Client: The target is a response regulatory domain-containing protein from Siphonobacter, possibly just one domain of it.

Target sequence: MNVLIVDDDLITLKLHQLRVINMGLSRQPQLFYNGREVLDFLLAAQETDESYLILLDLNMPLMNGWQFLEALQQYDLRSVIRVVIITSSVDPADQQRAANYPQVAAYLEKPLSRKGLEILASIFE

Starting minibinder: PPRPLTPDPNGRLSEADKEFLAREAIARGTDREAYMAVGREYGLTDDQQDQVLYALAVILVREQ

Modelled complex:
Amino acid sequence: MNVLIVDDDLITLKLHQLRVINMGLSRQPQLFYNGREVLDFLLAAQETDESYLILLDLNMPLMNGWQFLEALQQYDLRSVIRVVIITSSVDPADQQRAANYPQVAAYLEKPLSRKGLEILASIFE
Amino acid sequence: PPRPLTPDPNGRLSEADKEFLAREAIARGTDREAYMAVGREYGLTDDQQDQVLYALAVILVREQ
Repeated sequence: MNVLIVDDDLITLKLHQLRVINMGLSRQPQLFYNGREVLDFLLAAQETDESYLILLDLNMPLMNGWQFLEALQQYDLRSVIRVVIITSSVDPADQQRAANYPQVAAYLEKPLSRKGLEILASIFE
Repeated sequence: PPRPLTPDPNGRLSEADKEFLAREAIARGTDREAYMAVGREYGLTDDQQDQVLYALAVILVREQ
């Protein structure tokens, strides 16, 4: 399974990369700064039968996390995609909205906690 | 050799201790074993280990 980390904050990207590597989920998680970059990557890889776990921030410039989730619905990708939202939003409406997207397997608060890491590990299997 | 740490009453590491521990992990190669070994050697709680990981991320970004 390929791990993709999407966040506009460089320190957050590095932190999540270190956590993913340290828990053994991936040796080389790929980093993206917004929804557009990760969508372009997935479209370029669309002919493969790859599985992706996407750690997705909601608040990003250019293409935010919601816009990415909506765009993902428009394409018939062969890839198996699971999304874990990791965000600083505490708005219950955002959590309820996330339930509308079948690819979203979890909704976690920033920063990614030890409890959040255990949830990631359970999804990975 | 282990440097004594001076956490506050709530167990939070000082900025100097966080940087020292993050630099110890970098000196050992920044892989999982290096990070875990620093935590074991200095007896870090899980929360302190997380504080050090954040400091490590900051150093790596700053020094790219």

Consultant: All the structures and outcomes here are computational predictions, and none is a laboratory measurement.

Client: What does V61M do to the starting binder?

Consultant: It is predicted to be very harmful. V61, on the binder's third helix, rests against the target's L10, I11 and K14. With methionine there, the binder has no reliable placement on the target. Both side chains are hydrophobic, so the likely problem is fit: compact, branched valine may suit a space that a long side chain does not.

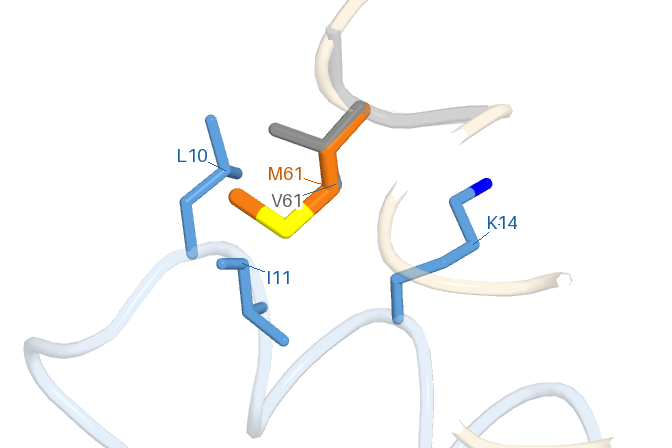
V61M is overlaid on the earlier design's pose beside target L10, I11 and K14, with the old side chain gray, the new one orange and target residues blue. Dashes in these pictures mark polar contacts in a single prediction; the text follows the consensus of the predictions, so the two can differ.

Client: What about R32N, on the binder's second helix?

Consultant: That mutation is predicted to be harmless. R32 lies against target N22 and hydrogen-bonds to its backbone. Asparagine keeps the touch but loses the bond, which suggests that neither the bond nor the positive charge matters much in this design. The starting sequence remains the baseline, our best design so far.

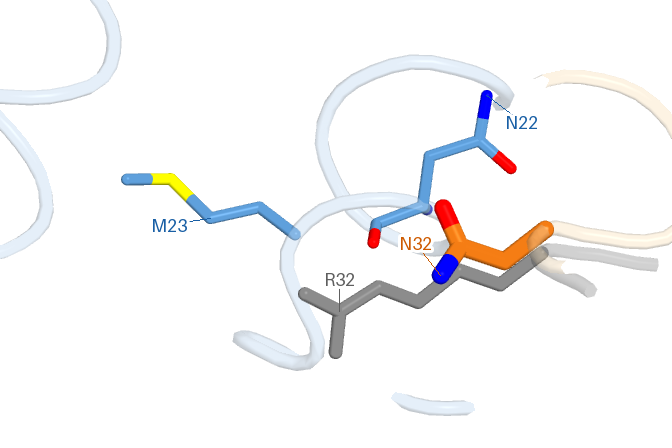
R32N is shown with target N22 and M23.

Client: And D46Q?

Consultant: This variant is predicted to be harmful. D46, on the third helix, sits against target R114 and forms a salt bridge with it. Glutamine is polar but uncharged, so it cannot replace that pairing, and no dependable pose emerges. I infer that negative charge near R114 helps hold the binder in place.

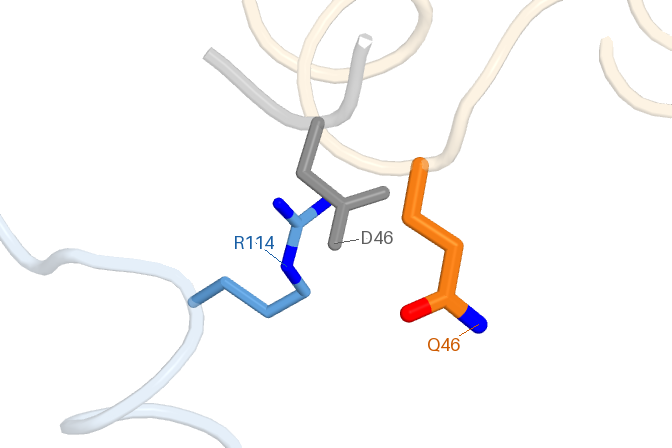
D46Q is shown with target R114.

Client: How does R32L compare with the baseline?

Consultant: Leucine is predicted to be harmless here. It gives up the backbone hydrogen bond but lies against target I21 as well as N22. The added hydrophobic contact brings no clear gain, so R32 stays.

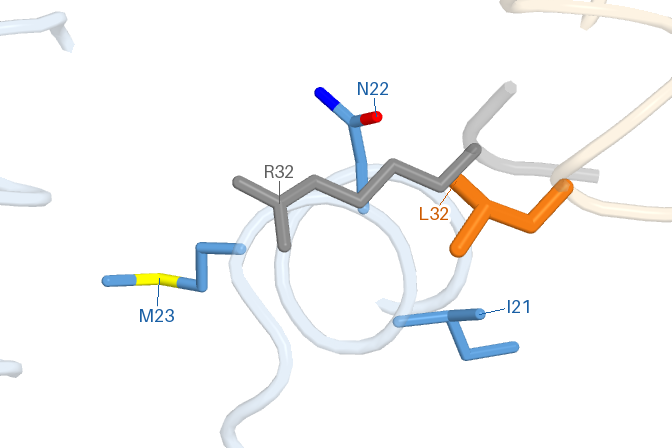
R32L appears beside target I21, N22 and M23.

Client: What happens with R32T?

Consultant: It too is predicted to be harmless. Threonine still touches target N22, without the hydrogen bond, while binder L60 loses its contact with target L18. In this setting, position 32 seems to tolerate quite different sizes and chemistries.

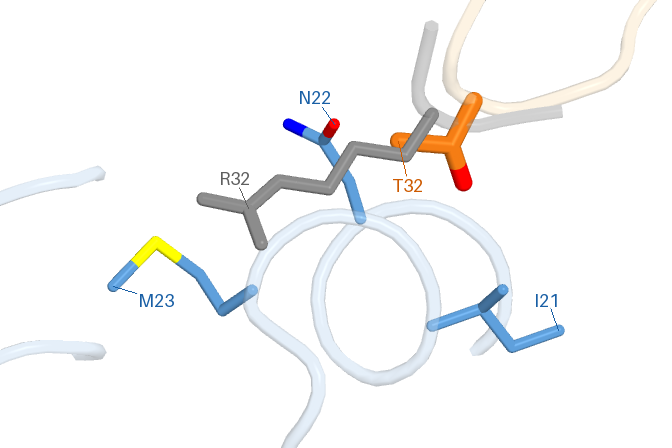
R32T is drawn with target I21, N22 and M23.

Client: How does Y54Q fare?

Consultant: The mutation is predicted to be harmful. Y54, on the third helix, covers the target's I11 and L15, and the glutamine variant cannot be docked with confidence. A broad aromatic ring probably shields those hydrophobic side chains better than a slim, polar amide can.

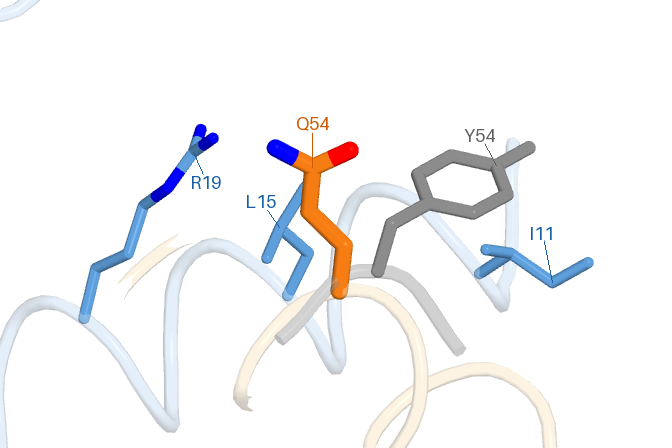
Y54Q is shown with target I11, L15 and R19.

Client: What does R32H do?

Consultant: Histidine is predicted to be harmless. Like arginine, it rests on target N22 and hydrogen-bonds to that residue's backbone. The same interactions give much the same result, and the baseline is still the starting sequence.

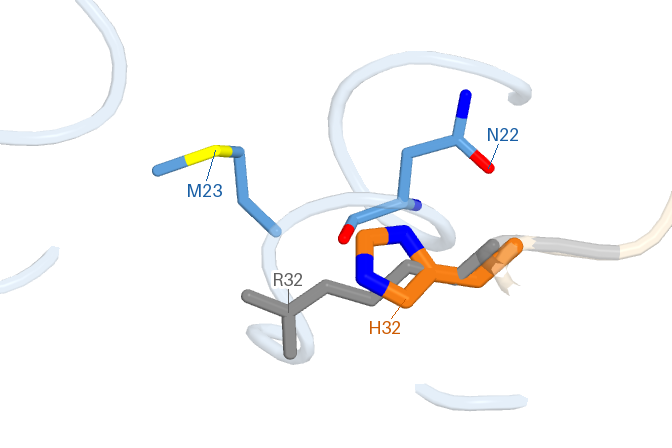
R32H is drawn beside target N22 and M23.

Client: What about Y35M, also on the second helix?

Consultant: This one is predicted to be helpful. Y35 only grazes target N22, whereas methionine settles against both I21 and N22. Other contacts shift too: binder R32 now reaches target I21 and G24, and binder L53 gains N22 while losing L15 and L18. A flexible side chain may let this part of the binder nestle closer than the rigid ring allows. Y35M joins the baseline.

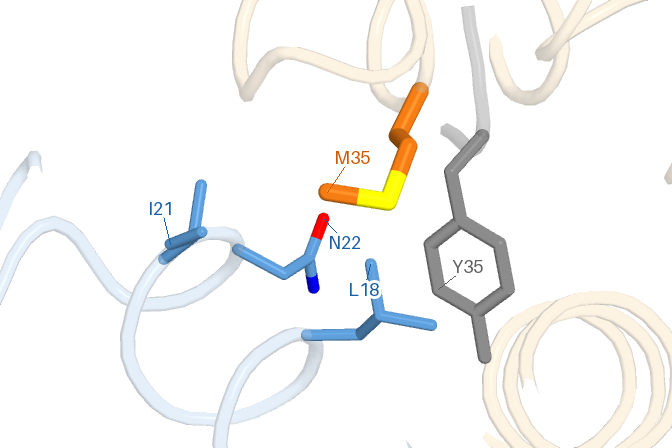
Y35M is shown with target L18, I21 and N22.

Client: And T30M on top of that?

Consultant: It is predicted to be helpful, and we carry it forward. Position 30 is in the loop before the second helix. Threonine brushes target L18 and methionine brushes I21, so the direct contacts explain little. Binder L53 does regain its contact with target L18, which hints at an indirect effect on how the binder sits.

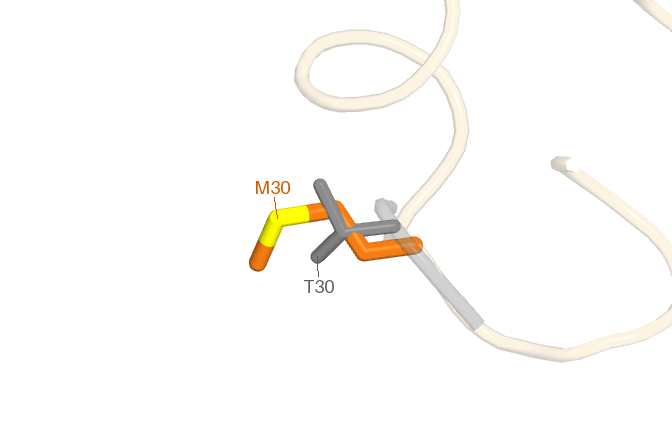
T30M is shown with no target residue near enough to draw.

Client: What is the outcome for L56F?

Consultant: Phenylalanine is predicted to be severely harmful. L56, on the third helix, meets target L18 in a leucine-to-leucine contact, and the variant has no trustworthy bound pose. The ring is hydrophobic too, but it may be too bulky and stiff for that spot.

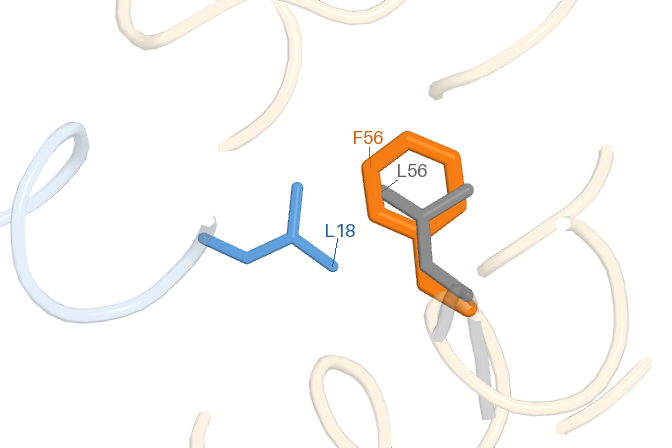
L56F appears beside target L18.

Client: How about V61E?

Consultant: That is predicted to be very harmful. In the current baseline, V61 lies against target L10 and I11; with glutamate, the binder's position becomes uncertain. A charge is a poor partner for those hydrophobic residues, even with target K14 nearby. Since methionine also fares badly, the site probably needs compactness as well as nonpolar character.

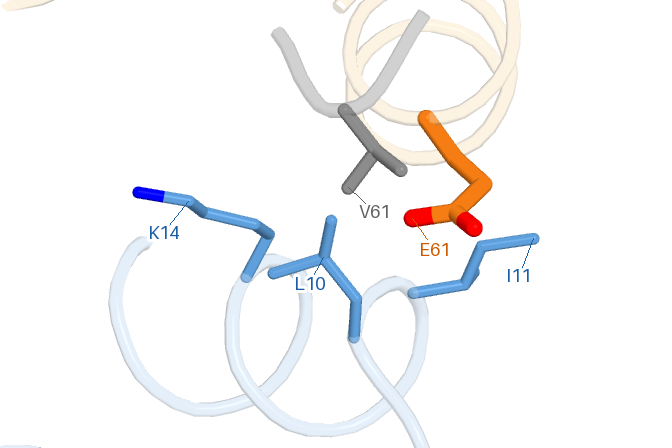
V61E is drawn with target L10, I11 and K14.

Client: What does R32H do in the baseline carrying T30M and Y35M?

Consultant: Here it is predicted to be helpful. Arginine touches target I21, N22 and G24, but hydrogen-bonds only to the backbone of N22. Histidine makes backbone hydrogen bonds to I21, N22 and G24, and also rests on G24, in the loop just past the target's helix.

Backbone carbonyls at the end of a helix often lack partners, and the methionines may have brought histidine within reach of them. A mutation that makes no difference in one background can therefore matter in another. H32 enters the baseline.

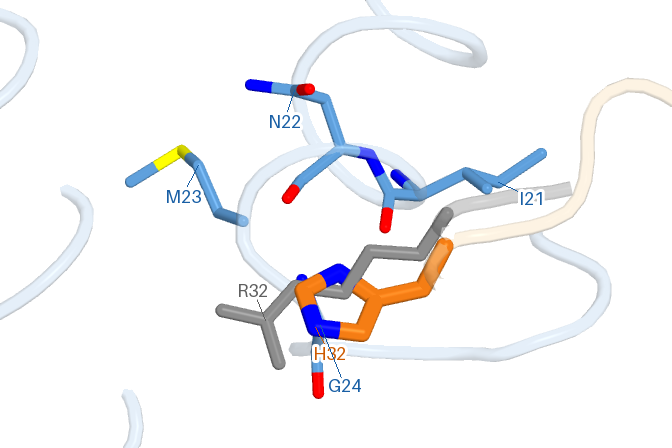
R32H is shown with target I21, N22, M23 and G24.

Client: And H32I from there?

Consultant: Isoleucine is predicted to be strongly harmful. It touches target I21 and N22, but its side chain cannot form histidine's hydrogen bonds. The losses spread across the binder: M35 leaves target I21, L53 leaves target N22, and Q49 loses its hydrogen bond to N22. Leucine is tolerated in the starting design, so this region seems to have become more selective as its surroundings changed. We keep H32.

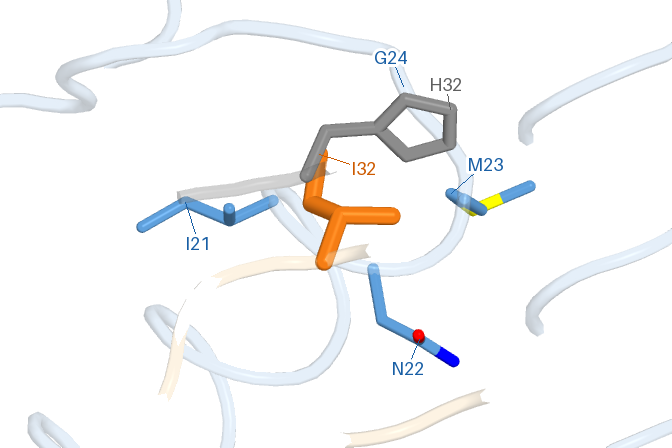
H32I is shown with target I21, N22, M23 and G24.

Client: What about A25L, on the binder's first helix?

Consultant: The variant is predicted to be helpful and becomes the baseline. Neither alanine nor leucine makes a lasting contact with the target, but binder H32 gains packing against target I21, and binder M35 reaches target L18. The larger side chain may support those residues from within the binder, though the contacts do not establish that.

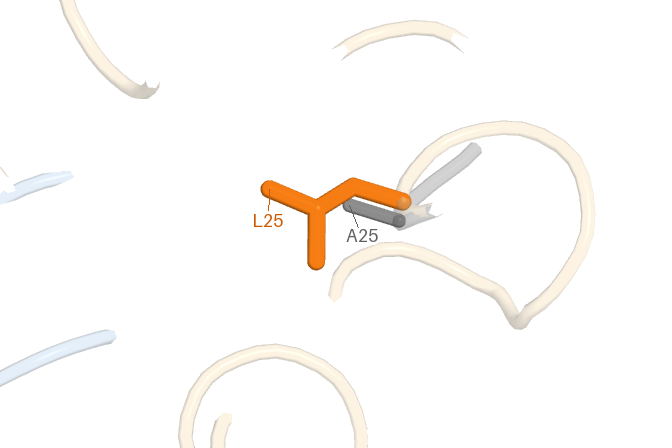
A25L is shown with no target residue close enough to include.

Client: How does Q49N turn out?

Consultant: It is predicted to be harmless. Q49, on the third helix, hydrogen-bonds to target N22, and asparagine does the same. The amide group appears to matter more than the exact length of the side chain. With no clear gain, Q49 stays.

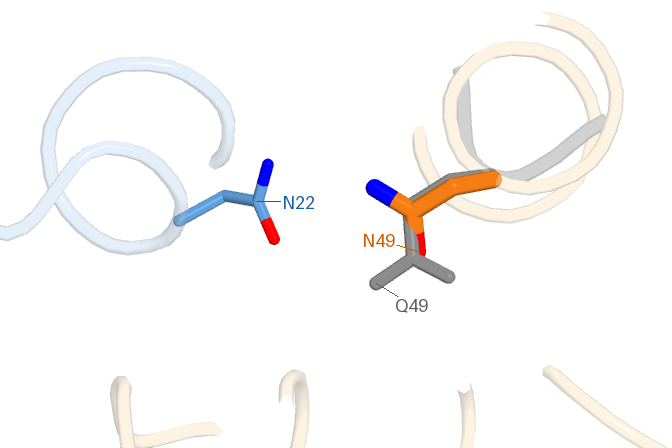
Q49N appears beside target N22.

Client: What does A57L do?

Consultant: It is predicted to be very harmful. A57, on the third helix, sits against target K14 and L15, and leucine leaves the binder without a convincing pose. Alanine's methyl group probably lets the helices approach closely, while a larger side chain would wedge them apart.

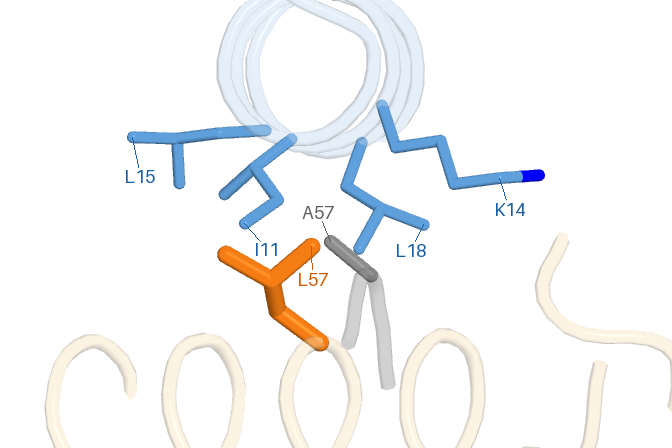
A57L is drawn with target I11, K14, L15 and L18.

Client: Which design comes out best overall?

Consultant: The one carrying A25L, T30M, R32H and Y35M. It is predicted to be far better than the start, and its interface is modelled with confidence.

Final sequence: PPRPLTPDPNGRLSEADKEFLARELIARGMDHEAMMAVGREYGLTDDQQDQVLYALAVILVREQ

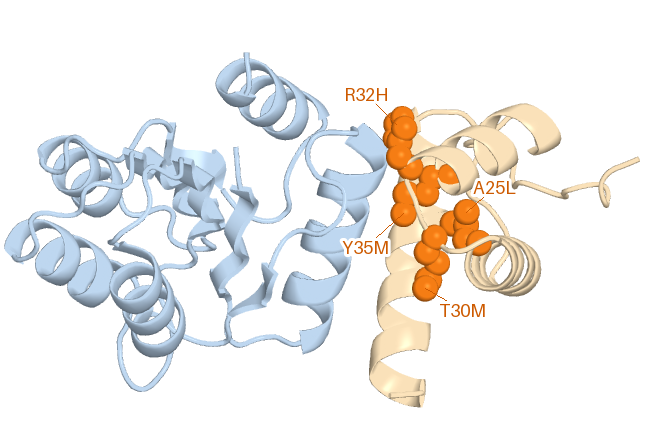
The whole final complex has the target in pale blue, the binder in pale orange and side chains that differ from the start as orange spheres.

Client: So what does this target want from a binder?

Consultant: The predictions favor a closely fitted, largely hydrophobic face on the binder's third helix. L53, Y54, L56, A57, V58, L60 and V61 cover the target surface around L10, I11, K14, L15 and L18. They favor a small residue at 57, compact valine at 61, leucine at 56 and the aromatic ring at 54.

Acidic side chains meet the target's arginines. Binder D50 pairs with R19, and in the final design binder D47 forms the salt bridge with R114 while D46 rests against it. Around target I21, N22 and G24, the predictions favor flexible methionine at binder position 35, histidine at 32 for backbone hydrogen bonds, and an amide at 49. Larger hydrophobic residues at 25 and 30 seem to help indirectly.

They disfavor extra bulk at 56, 57 or 61, charge at 61, glutamine at 46 or 54, and replacing H32 with isoleucine once its hydrogen bonds are established.